Designing a nanobody against a bacterial four-helix bundle

The starting design is a nanobody of 126 residues that rests against the helices of its target, a bacterial four-helix bundle protein.

Target: MFIAYEIAKELIVSLRPIVPAIKRHDADLADQLRRAAQSVLLNLGEGKKFANGNRRKHYEIAQGSANEVKAALDAAEAWGWLEVRGAEWALVDRLLAVLWKLTHAPSIQQLAPRKRP

Starting design: QVQLQESGGGLVQAGGSLRLSCAASGNTFGIFLTGWYRQAPGKERELVASITRSGSTNYADSVKGRFTISRDNAKNTVYLQMNSLKPEDTAVYYCAALSVADIPGDDDYPKNASYWGQGTQVTVSS

Co-folded model of the target and the binder:
Amino acid sequence: MFIAYEIAKELIVSLRPIVPAIKRHDADLADQLRRAAQSVLLNLGEGKKFANGNRRKHYEIAQGSANEVKAALDAAEAWGWLEVRGAEWALVDRLLAVLWKLTHAPSIQQLAPRKRP
Amino acid sequence: QVQLQESGGGLVQAGGSLRLSCAASGNTFGIFLTGWYRQAPGKERELVASITRSGSTNYADSVKGRFTISRDNAKNTVYLQMNSLKPEDTAVYYCAALSVADIPGDDDYPKNASYWGQGTQVTVSS
Repeated sequence: MFIAYEIAKELIVSLRPIVPAIKRHDADLADQLRRAAQSVLLNLGEGKKFANGNRRKHYEIAQGSANEVKAALDAAEAWGWLEVRGAEWALVDRLLAVLWKLTHAPSIQQLAPRKRP
Repeated sequence: QVQLQESGGGLVQAGGSLRLSCAASGNTFGIFLTGWYRQAPGKERELVASITRSGSTNYADSVKGRFTISRDNAKNTVYLQMNSLKPEDTAVYYCAALSVADIPGDDDYPKNASYWGQGTQVTVSS
């Protein structure tokens, strides 16, 4: 099971009632939130297909999109358009934690020098 | 808090079928996945099957093709359909749920759950 991908799917499910609630006040913010949430899932799916730098590039895009999801939720809450926090806040927080690990490989920076004949 | 109530266990002959149910009550909005674990005497508890709220499933290799996990979101109930039962399926089956707050911060499959049912005995005779 690719846990980051499953968290991203559940995040989208949790946003189903939230996107329309935001759209009633700001259609542009609602569209931005929807696109950012989709971008997380799509980039996780693409990144898993690769090894090396392409994997990291896709995961970094997913991380940026997850930060955008959080910022959009923060903005909607600050405007008073969201009455009660639901699972989406915990899901985006967990997703960011897993994405940090996916983009931050602790042992990769200690590659041994290659020996030459 | 979340309470999990299992039902559907019992005695069945090899080759038979059982359907386990797990009804969740309480504050269930924060549940990320629900699943079934089993523990046979003298063995460690092992994951059997899990399902997310969106319907993504995961199965132990030993049950693939024989067991099917499903959910009814309206009833907050998860089902395990167990077909082609074997004596080695004999165990106490536990419903378990993982809260979003308890999801590990790494990419590993969750090895622990937030909430556990009391367990239901499944006995498969030859």

Numbering runs sequentially along each chain, without an antibody scheme. The binder's F32, in CDR1, lies against the target's I3, E6, I7 and E10. In CDR2, T52, R53 and S54 converge on the target's E10, while S56 hydrogen-bonds to its E6 and K9. In CDR3, V100 meets the target's A90 and L91, I103 its I7 and R94, and Y109 its M1.

All structures and binding changes here come from a computer model's assessment of each interface, not from experiment. Each round mutates the reference, the best design so far. Mutated positions are always the binder's, and the residues they contact are the target's.

1. Q: CDR2's S54 hydrogen-bonds to E10 through backbone and side chain. In CDR3, P104 grazes V98 and D107 the target's first four residues. Would S to N at position 54, P to E at 104 and D to L at 107 make the binder better?

A: Probably not; predicted binding is worse. L107 gains a backbone hydrogen bond with I3 and packs against L102, while E104 only brushes K101. However, N54 keeps just its backbone bond to E10, and the binder's T52 loses its own. Weakening that polar cluster may outweigh the gains.

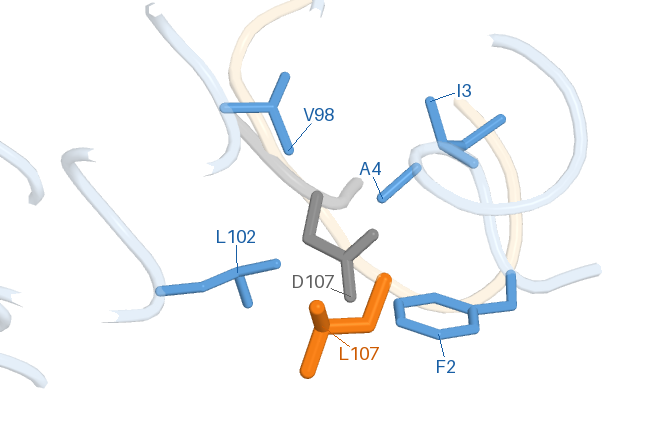
D to L at position 107 near the target's F2, I3 and L102, with the old side chain gray, the new one orange and target residues blue. Here and below, any dashes link polar atoms that lie close in one sampled model; the text follows the consensus of the predictions, so the two can differ.

2. Q: CDR1's G30 has no steady contact, V100 rests on A90 and L91, and D107 skims the target's first residues. Would G to N at position 30, V to I at 100 and D to E at 107 be a step backward?

A: No, a predicted step forward, and this becomes the reference. I100 keeps the same partners, E107 packs against F2 and L102, and N30 brushes A87 and A90, although the binder's R53 loses its salt bridge to E10. Slightly longer side chains may fill the interface better, but no single mutation can claim the credit.

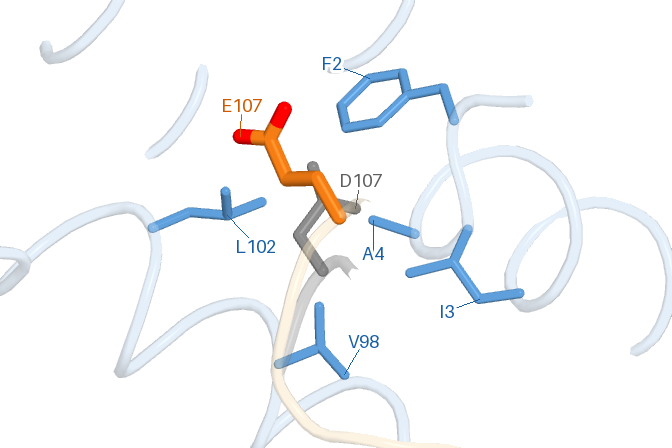
D to E at position 107 beside the target's F2, I3 and L102.

3. Q: CDR1's F29 grazes A87, T52 hydrogen-bonds to E10, and CDR3's A101 grazes R94. Are F to L at position 29, T to R at 52 and A to P at 101 a help, a hindrance or neither?

A: A large predicted hindrance, with no reliable placement of the binder. Arginine may be too long for threonine's spot, and proline may distort CDR3.

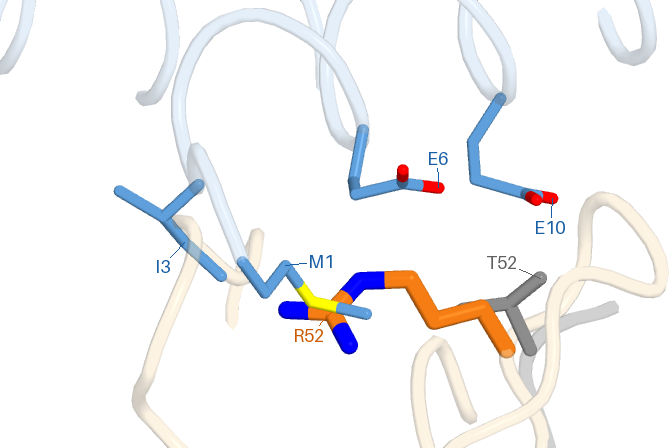
T to R at position 52, overlaid on the reference pose, near the target's E6 and E10.

4. Q: F32 covers I3, E6, I7 and E10, and T52 bonds to E10. Which binds more strongly, the reference or a variant with F to R at position 32 and T to N at 52?

A: The reference, by a wide predicted margin. The binder adopts another pose, where R32 hydrogen-bonds to the backbone of K101 and H104 but sits near K101's like charge, and N52 merely brushes A105. Losing both the aromatic ring and the hydroxyl probably unseats it.

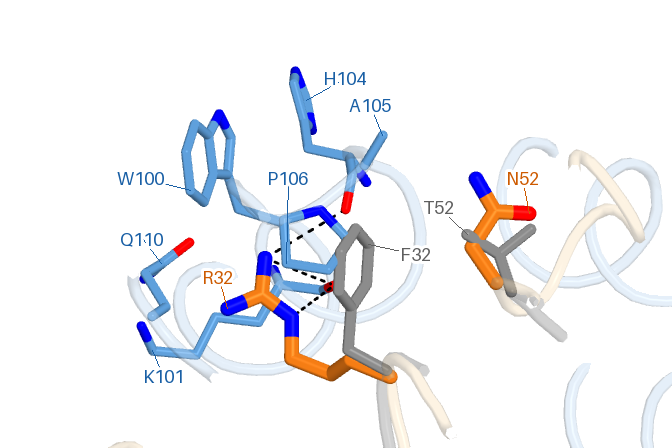
F to R at position 32 and T to N at 52, with the old binder overlaid on the new pose, near the target's K101, H104 and A105.

5. Q: F32 lies along the target's first helix, where S54 bonds twice to E10. Do F to M at position 32 and S to E at 54 undermine what the reference does well?

A: Yes, severely, in the prediction, and no dependable pose emerges. Glutamate would bring negative charge up against E10, and flexible methionine may replace a flat ring poorly.

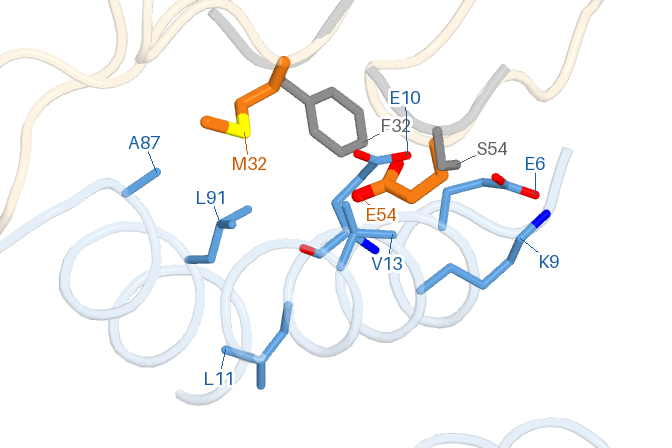
F to M at position 32 and S to E at 54, overlaid on the reference pose, near the target's E6, K9 and E10.

6. Q: I100 sits on A90 and L91, and E107 on F2 and L102. Would I to W at position 100 and E to F at 107 improve the binder?

A: Probably not; it looks far worse in the model. The pose shifts, W100 keeps only A90, and F107 just skims I3. The rings may be too bulky to seat here.

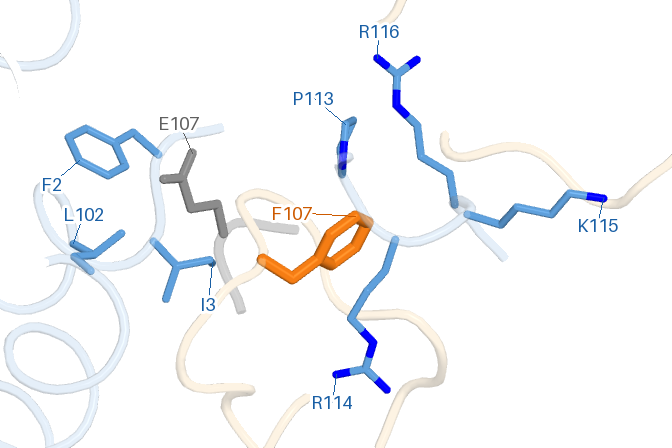
E to F at position 107 with the target's F2, I3 and L102.

7. Q: T52 bonds to E10, and I100 packs against A90 and L91. Would T to R at position 52 and I to V at 100 set the binder back?

A: Yes, predicted binding worsens greatly. R52 forms a salt bridge with E6 and V100 adds R94 to its partners, but the pose shifts, costing the binder's S56 its bond to E6 and E107 its contact with F2. Valine fitted in the starting design, so arginine is the likelier cause, despite its complementary charge.

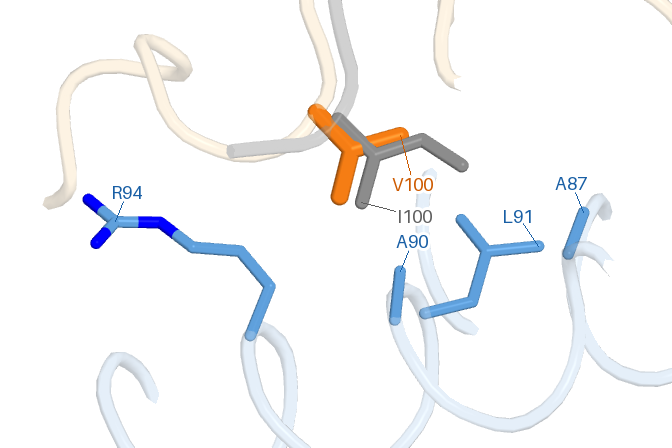
I to V at position 100 against the target's A90, L91 and R94.

8. Q: S54 holds E10, I100 meets A90 and L91, and P104 grazes R94 and V98. What is the verdict on S to K at position 54, I to F at 100 and P to W at 104?

A: A major hindrance, by prediction, with no trustworthy pose. All three side chains grow, so crowding is plausible, though the culprit is unclear.

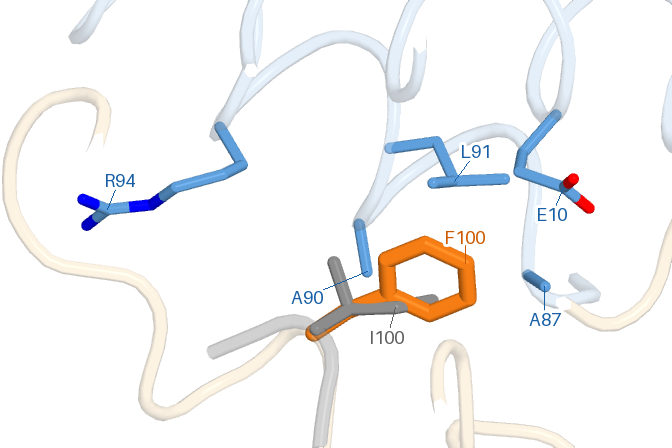
I to F at position 100, overlaid on the reference pose, near the target's A90, L91 and R94.

9. Q: S54 bonds to E10, I100 rests on A90 and L91, and E107 on F2 and L102. How does a variant with S to G at position 54, I to V at 100 and E to S at 107 rank against the reference?

A: The reference is predicted to bind more strongly. V100 packs against A90, L91 and R94, but G54 offers E10 only a backbone bond and S107 merely brushes I3. Trimming these side chains probably removes useful contacts.

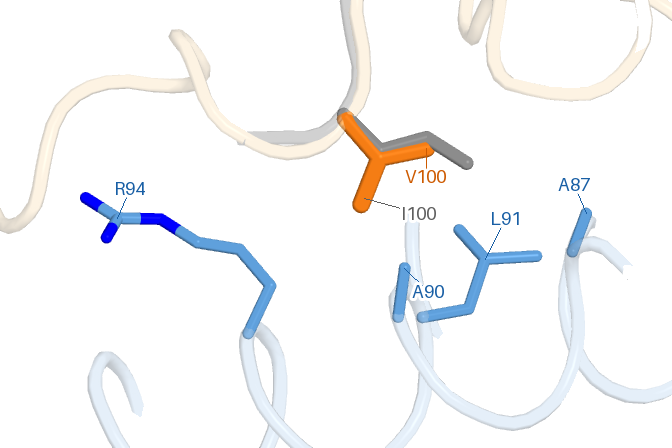
I to V at position 100 beside the target's A87, A90, L91 and R94.

10. Q: T52 bonds to E10, while I103 packs against I3, I7 and R94 and makes a backbone hydrogen bond to R94. Do T to S at position 52 and I to V at 103 undercut the reference?

A: Yes, modelled binding weakens. Both hydrogen bonds survive, but V103 no longer packs against R94. Each mutation removes just one carbon, suggesting that a snug fit matters alongside the bonds.

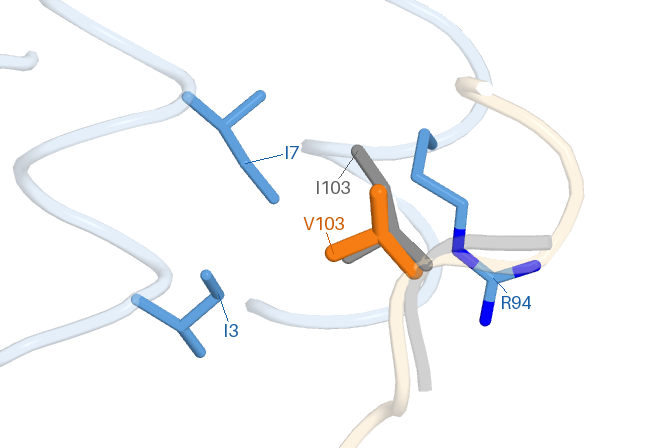
I to V at position 103 among the target's I3, I7 and R94.

11. Q: F32 covers the first helix, S56 bonds to E6 and K9, and CDR3's G105 grazes R94, V98 and K101. Would F to N at position 32, S to Y at 56 and G to Q at 105 make a better binder?

A: Probably not; the prediction is far worse and gives no credible pose. Asparagine lacks the ring's nonpolar surface, and tyrosine may hold its hydroxyl too far out to replace serine's bonds.

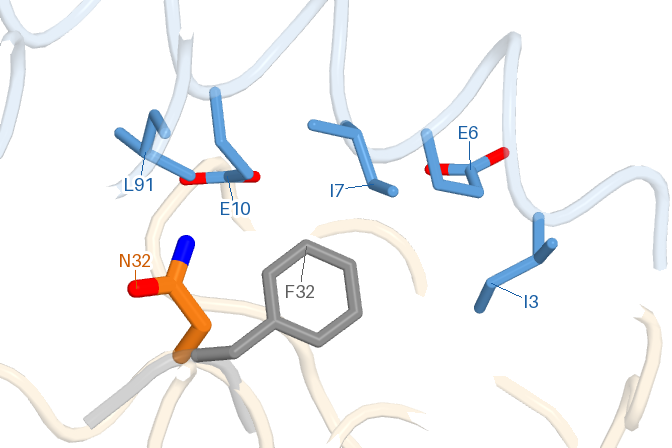
F to N at position 32, overlaid on the reference pose, near the target's I3, E6, I7 and E10.

12. Q: R53 now only grazes E10 and A87, and CDR3's P110 grazes I3. Would R to N at position 53 and P to V at 110 be a step backward?

A: No, a predicted step forward, and both mutations join the reference. N53 lightly touches E10 and V110 has no steady partner, so contacts do not explain the gain.

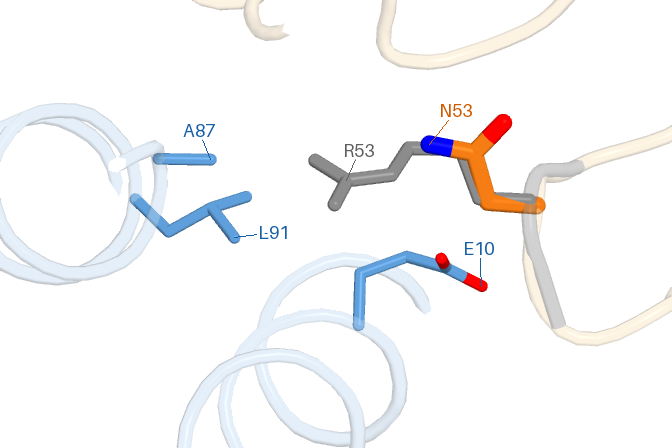
R to N at position 53 near the target's E10, A87 and L91.

13. Q: S54 bonds twice to E10, A101 skims R94, and CDR3's D106 skims I3. Do S to G at position 54, A to P at 101 and D to S at 106 help, hinder or neither?

A: They are predicted to hinder greatly, leaving the pose uncertain. G54 still allowed a pose in round 9, whereas P101 also featured in round 3, so suspicion falls on proline's rigid backbone.

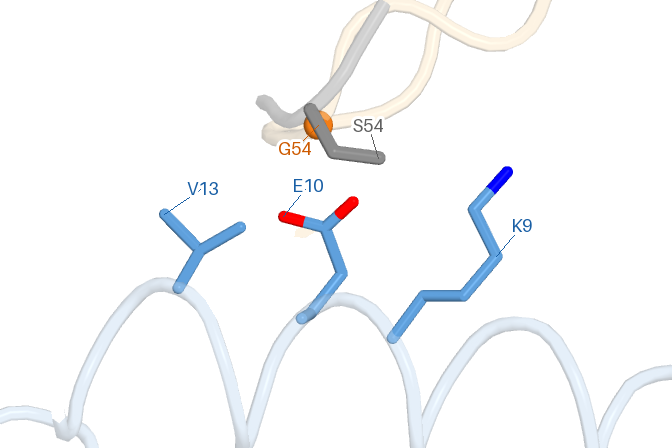
S to G at position 54, overlaid on the reference pose, near the target's K9, E10 and V13.

14. Q: S56 bonds to E6 and K9, and I100 lies on A90 and L91. Which binds more strongly, the reference or a variant with S to K at position 56 and I to M at 100?

A: The reference is predicted to be far stronger, and the variant finds no convincing pose. Lysine may be repelled by K9, and methionine lacks isoleucine's compact, branched shape.

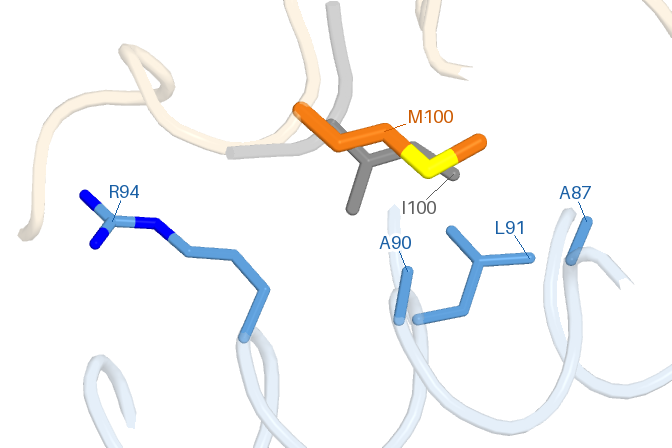
I to M at position 100, overlaid on the reference pose, near the target's A90 and L91.

15. Q: I100 packs against A90 and L91, while E107 now only skims M1, I3 and L102. Do I to Y at position 100 and E to M at 107 undermine the reference?

A: Yes, predicted binding falls sharply. M107 packs against F2 and L102 and forms a backbone bond with I3, but Y100 loses both partners and only brushes R94. A large ring again seems a poor fit at 100.

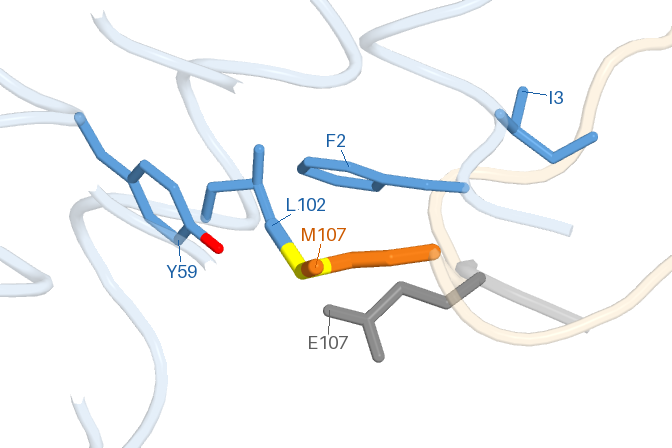
E to M at position 107 beside the target's F2, I3 and L102.

16. Q: F29 grazes G86 and A87, N53 grazes E10, and S54 bonds to E10. Would F to L at position 29, N to D at 53 and S to F at 54 make the binder better?

A: Probably not; predicted binding is worse. In a different pose, L29 meets M1 and K48, D53 forms a salt bridge with R55, and F54 packs against R55, R56, L102 and T103. Removing a hydroxyl and adding an acid near E10 probably disfavors the original site.

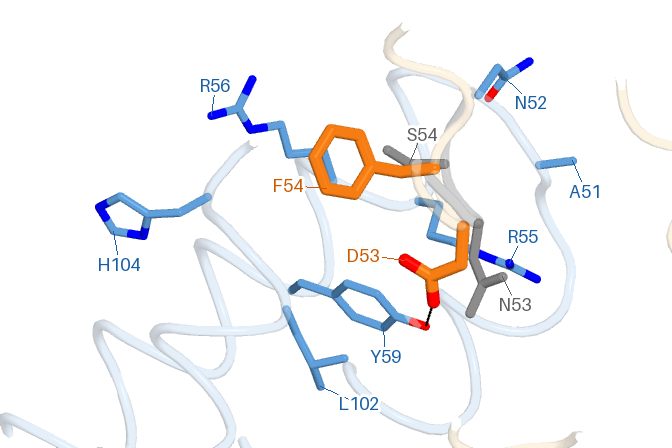
S to F at position 54 and N to D at 53, with the old binder overlaid on the new pose, near the target's R55, R56 and L102.

17. Q: F29 brushes G86 and A87, and G105 brushes R94, V98 and K101. Would F to S at position 29 and G to L at 105 be a step backward?

A: No, predicted binding improves, and this becomes the reference. S29 still skims A87, while L105 packs against R94, A97, V98 and K101. Leucine probably covers nonpolar surface that glycine left open, including the hydrocarbon stems of the charged residues, though it is not tested alone.

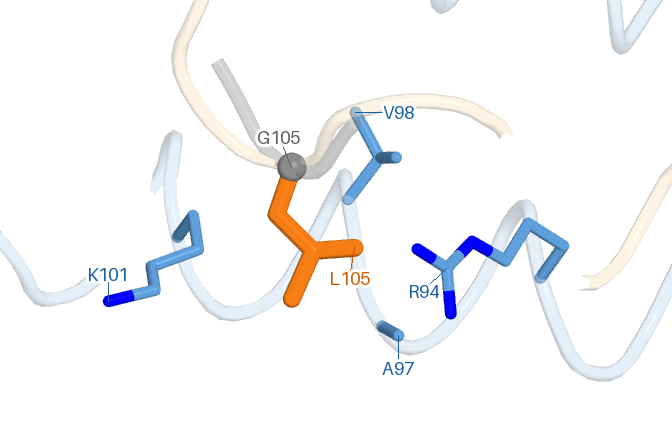
G to L at position 105 against the target's R94, A97, V98 and K101.

That variant is the best overall, with a confidently modelled interface and far better predicted binding than the start. It carries the mutations of rounds 2, 12 and 17: S29, N30, N53, I100, L105, E107 and V110.

Final design: QVQLQESGGGLVQAGGSLRLSCAASGNTSNIFLTGWYRQAPGKERELVASITNSGSTNYADSVKGRFTISRDNAKNTVYLQMNSLKPEDTAVYYCAALSIADIPLDEDYVKNASYWGQGTQVTVSS

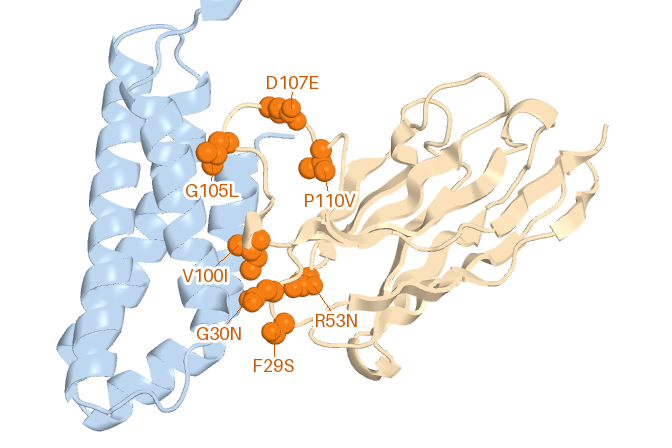
The final complex, with the target pale blue, the binder pale orange and side chains that differ from the start as orange spheres.

What does this target want? Along its first helix, the predictions favor the binder's aromatic F32 over the target's E6, I7 and E10, with small hydroxyl side chains nearby: T52 and S54 for E10, and S56 for E6 and K9. In CDR3 they favor branched, nonpolar residues: I100 on the target's A90 and L91, I103 on its I3, I7 and R94, and L105 on the stretch from R94 to K101. The backbones of the binder's A101 and I103 also hydrogen-bond to R94.

The predictions disfavor losing the ring at binder position 32, long or charged replacements at 52, 54 and 56, aromatics or methionine at 100, and proline at 101. Since every round combines mutations, these preferences remain inferences.